# Nanobody design against a VapC family toxin

The target is a type II toxin-antitoxin system VapC family toxin from an Acidobacteriota bacterium.

Target sequence: MRILLDTHVLIWYLEGNQGLSRTNRQKIVDPDNEIFFSLAGFWEIAIKAGTNKLKISRSLSEILQQLSAQSIQVLNIQPGHILQLATLPFHHRDPFDRMMIAQAQVEFLPVLTHDSAFADYGIKLI

Starting nanobody, numbered sequentially rather than by an antibody scheme: QVQLVESGGGSVQPGGSLRLSCVVSGYTFGIYAVGWFRQVPGKGLEWVSGIDLDDGFEYYADSVKGRFTISQDNAKNTVYLQMNSLKPEDTAMYYCAAYDKRRAPSLDPAYWGKGTQVTVSS

Co-folded model of the target and the binder:
Amino acid sequence: MRILLDTHVLIWYLEGNQGLSRTNRQKIVDPDNEIFFSLAGFWEIAIKAGTNKLKISRSLSEILQQLSAQSIQVLNIQPGHILQLATLPFHHRDPFDRMMIAQAQVEFLPVLTHDSAFADYGIKLI
Amino acid sequence: QVQLVESGGGSVQPGGSLRLSCVVSGYTFGIYAVGWFRQVPGKGLEWVSGIDLDDGFEYYADSVKGRFTISQDNAKNTVYLQMNSLKPEDTAMYYCAAYDKRRAPSLDPAYWGKGTQVTVSS
Repeated sequence: MRILLDTHVLIWYLEGNQGLSRTNRQKIVDPDNEIFFSLAGFWEIAIKAGTNKLKISRSLSEILQQLSAQSIQVLNIQPGHILQLATLPFHHRDPFDRMMIAQAQVEFLPVLTHDSAFADYGIKLI
Repeated sequence: QVQLVESGGGSVQPGGSLRLSCVVSGYTFGIYAVGWFRQVPGKGLEWVSGIDLDDGFEYYADSVKGRFTISQDNAKNTVYLQMNSLKPEDTAMYYCAAYDKRRAPSLDPAYWGKGTQVTVSS
């Protein structure tokens, strides 16, 4: 299964946070699954860590190294993702979530998230 | 090599229906999804709908949600796009495209059909 992580799920996974359920953690570590994280989520971390709105114990470069070491692939932003983003209804206003949703639509990626707002966009949620 | 052949295009009046077919053939190992795109002359491609071939999960652009239905028939290696309540703005060349697991993660489908024309006018 190919799985796109939202930002909070990634942080919970990297930090060992109990907010991520055992079942969902097992999906991330399963070698038969391909795990993706959007470049938009990495941008979100950079912004929120700089404003103290997000607690994370690791530097940005340490996060990138840890993604590679755990075979979590970075999903780059392409013009087609931006075009799809422009067509999304405004069920909520978080620009990073909206980019991830657009990417999930055009890349056919299920999203692992605890944010109920993702449910309004007709994407597969895990 | 994978080949995609669209059919089922044509002319209809507003409110009418058409069903497009996309037959996928050749070496299909690794193909995991099919998408439908459309293009109005002088404009870029617009993603319309897609289907995950493994579990049948259906994706729709907001502009067609509730009017279009994507489906698959694995026995025939065919993906369908049922288009109902057609509007003049649905007039375009429609293409199917296939996504391949063996490529790096990518926005771009690996294979494209040649297209089928849909015209909605009174």

Every structure and binding outcome here is a computed prediction, with no affinity measurement behind it.

## CDR3 and CDR2

Q: What do Y99F, K101R and A104Y, all in CDR3, do to the starting design?

A: Predicted affinity is higher, and this mutant becomes the running best. Binder A104 had no steady contact, whereas Y104 lies against the target's strand residues E34, F36 and Q73. Binder R101 adds a salt bridge to target E34, though it sits near the like charge of target R2. Binder F99 rests on target F108 as the tyrosine did. The added ring and ion pair plausibly help, but their effects are not separated.

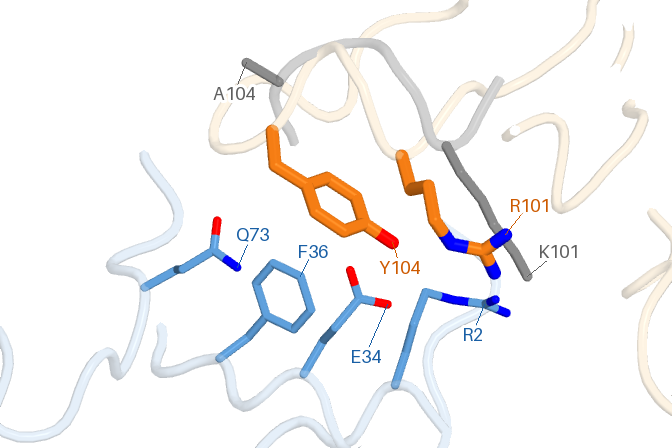
A104Y and K101R beside target R2, E34, F36 and Q73, with old side chains gray, new ones orange and target residues blue. The close-ups each come from a single predicted structure, whose polar contacts are dashed; the text follows the consensus of the predictions, so the two can differ.

Q: How does the binder respond to Y59I in CDR2 with R101F and Y104F in CDR3?

A: The predicted loss is large, so the running best stays. No reliable pose emerges. The mutations remove the tyrosine that lay against target Q105, F108 and I123, the charge that paired with target E34, and the hydroxyl of binder Y104. Which removal matters is unresolved.

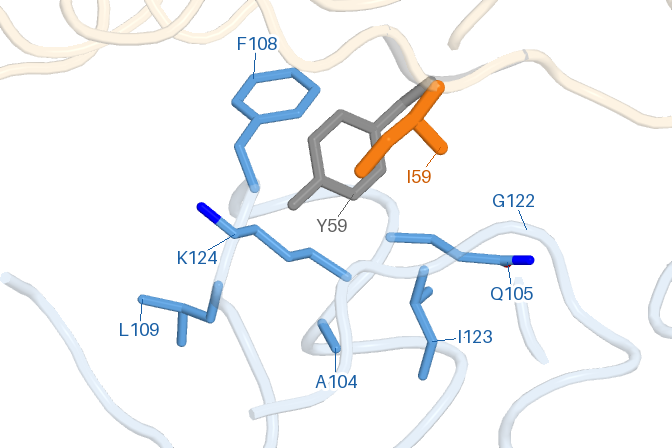
Y59I laid onto the earlier design's pose, with target Q105, F108 and I123 among the residues drawn.

## CDR1 and the neighbouring loops

Q: What comes of G30S in CDR1?

A: The modelled interaction gets stronger, and S30 joins the running best. Neither glycine nor serine touches the target steadily, so contacts do not explain the gain. Serine may restrict a flexible loop.

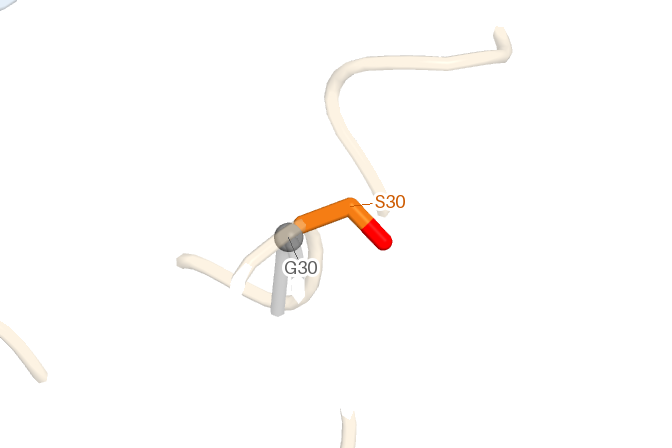
G30S, with no target residue near enough to draw.

Q: And D108E in CDR3?

A: Predicted affinity is lower, and the mutation is dropped. The aspartate only grazes target Q78, while the longer glutamate also brushes target E107. Bringing two acids together may be unfavorable, although the contact is faint.

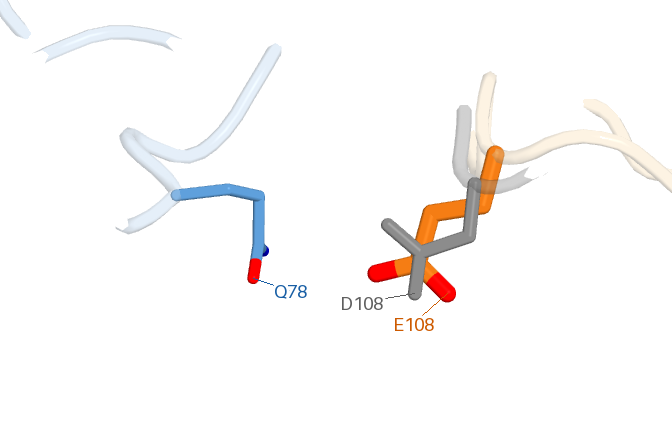
D108E beside target Q78.

Q: What happens with R103K, also in CDR3?

A: It brings a predicted loss, so binder R103 stays. Neither residue has a steady target contact. Elsewhere, the binder's framework W47 loses its packing on target V106, and binder R101 is no longer close to target R2. The effect seems indirect, and the contacts offer no clear cause.

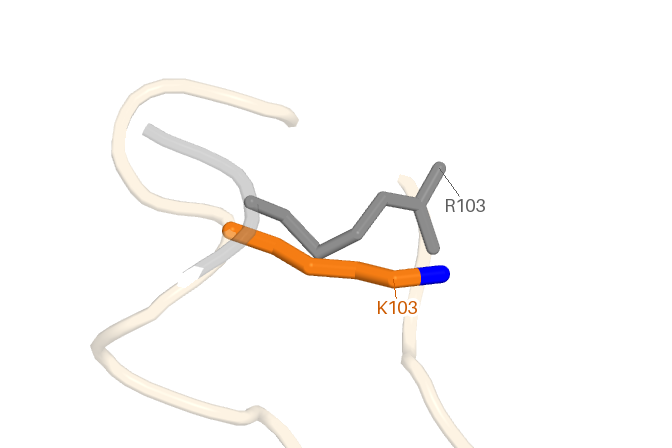
R103K, with no target residue within drawing range.

Q: How do V34I in CDR1, L53V in CDR2 and R101A in CDR3 fare together?

A: Predicted affinity is much lower, and none is kept. Alanine gives up the salt bridge to target E34, and binder position 34 loses its light touch on target F108. Position 53 has no steady contact either way. The missing ion pair may matter in this pose, but the newly β-branched residue at 53 or the larger one at 34 could also disturb the loops.

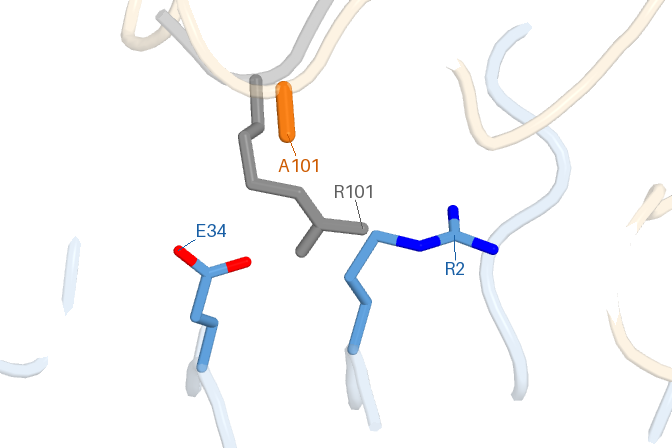
R101A with target R2 and E34.

## The surface around target F108

Q: What follows from G50M and E58T in CDR2 with F99L in CDR3?

A: The modelled interaction gets far weaker, and the running best is unchanged. The mutant has no dependable pose. Binder G50 had skimmed target F108, F99 had packed against it, and E58 had just reached target G122. Methionine may crowd the target's ring while leucine offers it a less suitable surface.

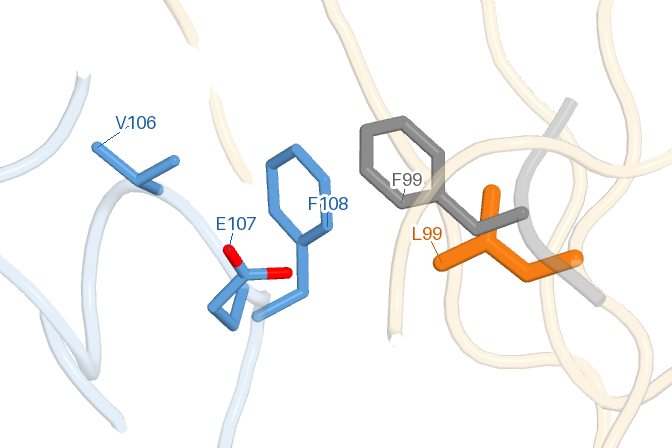
F99L with target V106, E107 and F108.

Q: What about D52L and E58R in CDR2 with P109N in CDR3?

A: There is a large predicted gain, and all three enter the running best. Binder D52 had formed a salt bridge with target R2. L52 instead packs against target F108 and K124. Binder position 58 still only grazes target G122, and position 109 still has no steady contact.

The pose shifts: binder Y32 and framework F37 now press on target F108, and Y32 hydrogen-bonds to the backbone of target E107. Binder R101 escapes its like-charge clash with target R2, while binder Y104 leaves target F36. A fuller hydrophobic enclosure of target F108 is a likely explanation, though leucine is not tested alone.

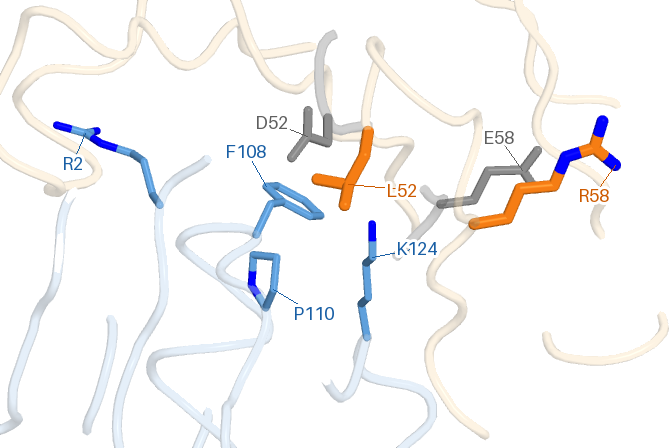
D52L and E58R with target R2, F108, P110 and K124.

Q: Where do the CDR3 mutations R103Q, P105Y and L107M lead?

A: To lower predicted affinity, so they are set aside. In the shifted pose, the backbones of binder R103 and L107 hydrogen-bond to target R2 and E107, respectively. Both bonds vanish, as does the one from binder R101 to target R2. Binder Y105 reaches target L109 but gives up proline's contact with target R2, and binder M107 settles on target G80 and V106. The new packing apparently fails to repay a disturbed loop.

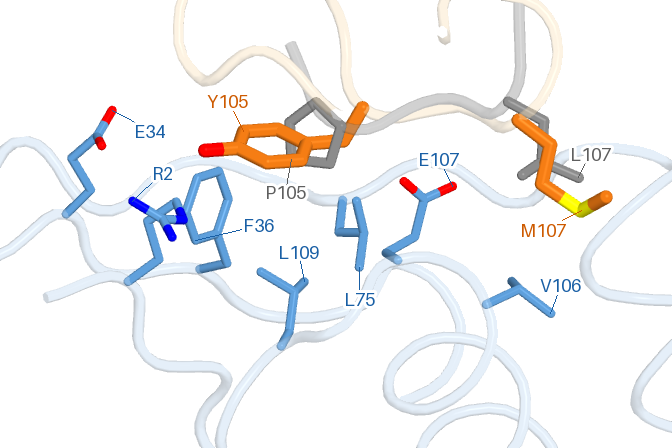
P105Y and L107M among target residues including R2, F36, L75, V106, E107 and L109.

Q: What is the effect of G50F and R58Q in CDR2 with F99H in CDR3?

A: Predicted affinity falls sharply, and the mutant is discarded. Binder F50 packs on target F108, but binder Y32 and W47 lose that ring, and W47 also loses its hydrogen bond to the backbone of target Q105. Binder H99 keeps target F108 but not E107, and binder Q58 no longer reaches target G122. Bulk at position 50 may displace existing partners, which would also fit the G50M mutant. Both mutants also change positions 58 and 99, however.

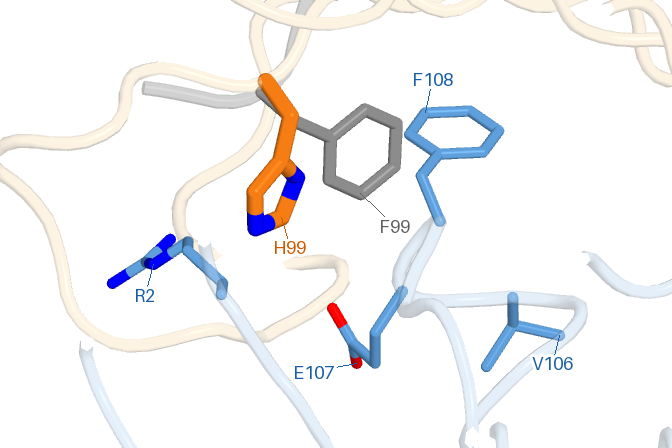
F99H with target R2, V106, E107 and F108.

Q: How do L52Y and F57Y in CDR2 perform with Y104T in CDR3?

A: The result is a large predicted loss, leaving the running best in place. Both tyrosines add hydrogen bonds to the target backbone, Y52 at F108 and L109, and Y57 at G122 and I123. Yet binder F37 and W47 come off target F108, and W47 loses its bond to target Q105. Binder Y104 had hydrogen-bonded to target V74 and N76 and packed on L75, whereas threonine merely brushes target R2. The added bonds seem unable to offset the lost packing.

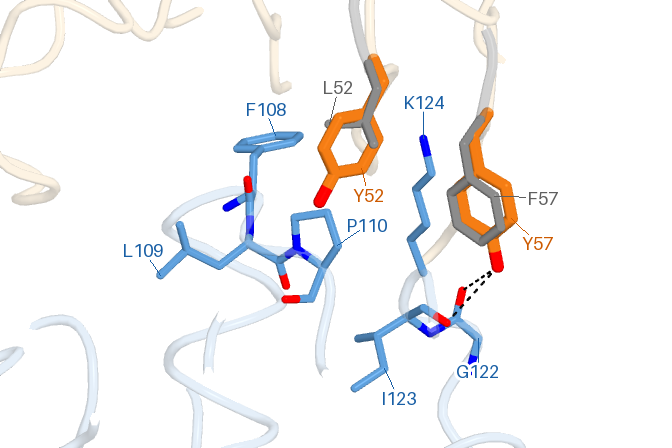
L52Y and F57Y with target F108, L109, P110, G122, I123 and K124.

## Along the CDR loops

Q: What does F29S in CDR1 do?

A: Predicted affinity is about the same, and the running best keeps F29. Neither side chain makes steady contact with the target, which fits the lack of effect.

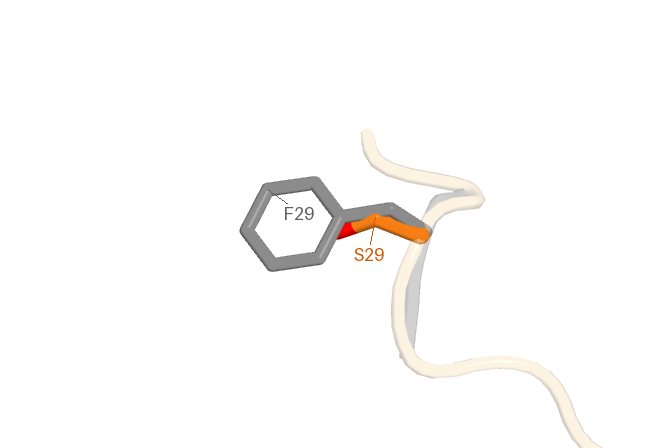
F29S, with no target residue close enough to show.

Q: And S106H in CDR3?

A: The modelled interaction is essentially unchanged, so S106 stays. Like serine, histidine hydrogen-bonds to target Q78 and, through its backbone, to target E107. It adds packing on Q78, while binder L107 loses its backbone bond to target E107. These changes may cancel or simply matter little.

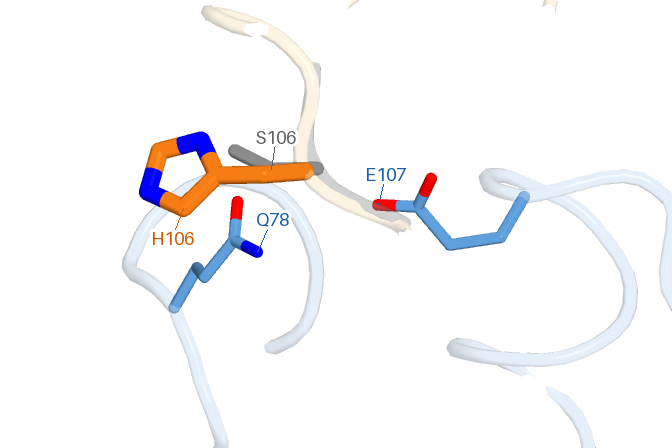
S106H with target Q78 and E107.

Q: What comes of R58L in CDR2 with Y104M and S106A in CDR3?

A: There is no clear predicted gain or loss, and the mutations are not adopted. Binder M104 trades tyrosine's hydrogen bonds for packing on target F36 and Q73. Binder A106 loses the bond to target Q78 but keeps its backbone bond to E107, and binder L58 grazes target G122 as arginine did. These side-chain hydrogen bonds therefore look replaceable, perhaps helped by new packing on target V106, L109 and P110.

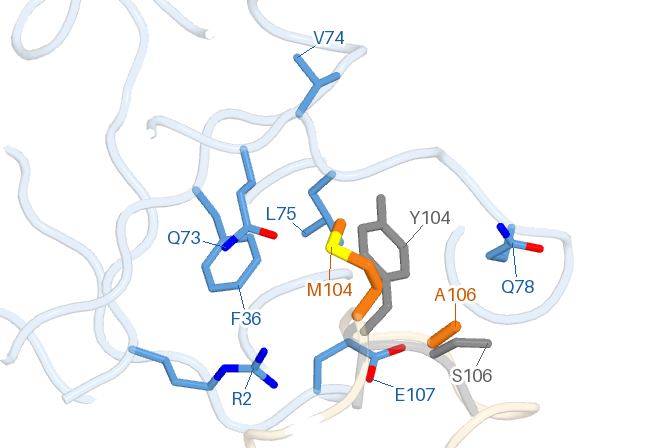
Y104M and S106A with target residues including F36, Q73, V74, L75, Q78 and E107.

Q: How does R101I in CDR3 compare with the running best?

A: Predicted affinity holds level, and arginine is retained. Both residues pack on target R2 and hydrogen-bond to it through the backbone. In the shifted pose the charge appears dispensable. The mutants carrying R101F and R101A came before that shift and had other mutations too.

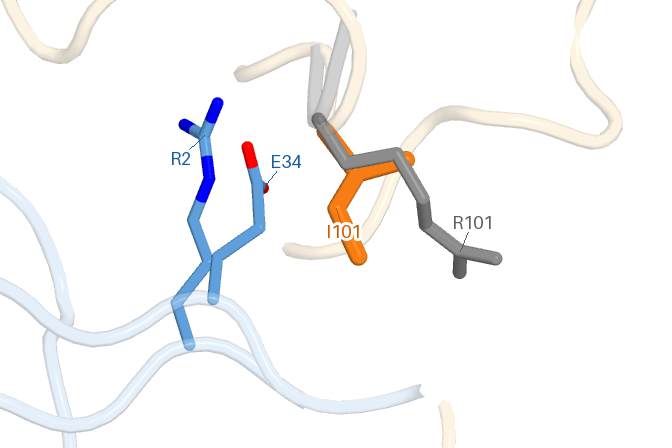
R101I with target R2 and E34.

Q: What happens with D55R in CDR2 plus F99R and D100W in CDR3?

A: The modelled interaction gets much weaker, and the mutant is not kept. No pose can be assigned with confidence. Binder D55 had formed a salt bridge with target K124, F99 had packed on target E107 and F108, and the backbone of D100 had bonded to target R2. Reversing the charge opposite a lysine and putting arginine into an aromatic cluster are both plausible causes, as is tryptophan's bulk.

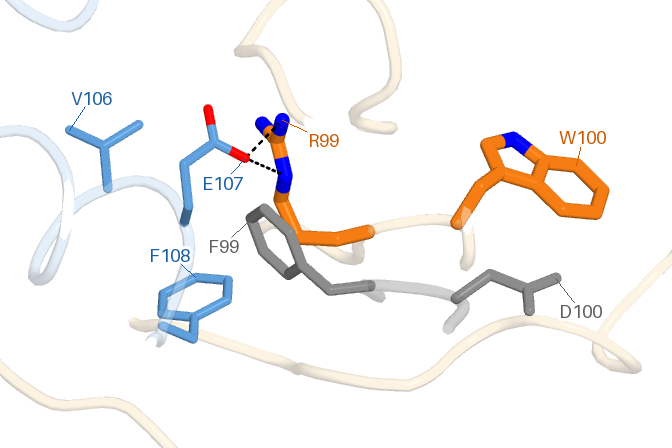
F99R and D100W with target V106, E107 and F108.

## The whole interface

The best design overall carries G30S, D52L, E58R, Y99F, K101R, A104Y and P109N. Its predicted affinity is far higher than at the start, and its modelled interface is confident.

Final sequence: QVQLVESGGGSVQPGGSLRLSCVVSGYTFSIYAVGWFRQVPGKGLEWVSGILLDDGFRYYADSVKGRFTISQDNAKNTVYLQMNSLKPEDTAMYYCAAFDRRRYPSLDNAYWGKGTQVTVSS

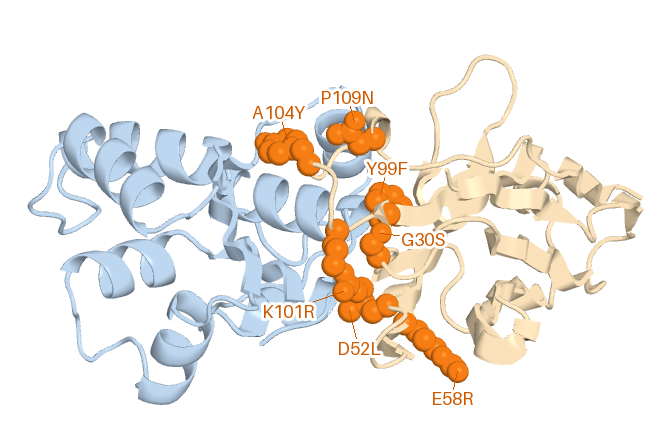
The final complex, with the target pale blue, the binder pale orange and side chains that differ from the start shown as orange spheres.

The predictions favor enclosing target F108 with hydrophobic and aromatic side chains: binder Y32, A33, F37, W47, L52, Y59 and F99. Beside this cluster, they favor a ring at binder 57 against target G122, I123 and K124, and an acid at binder 55 facing K124.

CDR3 holds target R2 through the backbone of binder residues 100, 101 and 103, and target E107 through that of 106 and 107, with P105 packed between them. The models accept arginine or isoleucine at 101, tyrosine or methionine at 104, and serine, histidine or alanine at 106. They prefer serine to glycine at binder 30, arginine to lysine at 103, and aspartate to glutamate at 108.

The predictions argue against bulk at binder 50, replacing the benzene ring at 99, reversing the charge at 55, and adding hydrogen bonds at the expense of packing around target F108. Those warnings all come from combined mutations, so they remain tentative for any single position.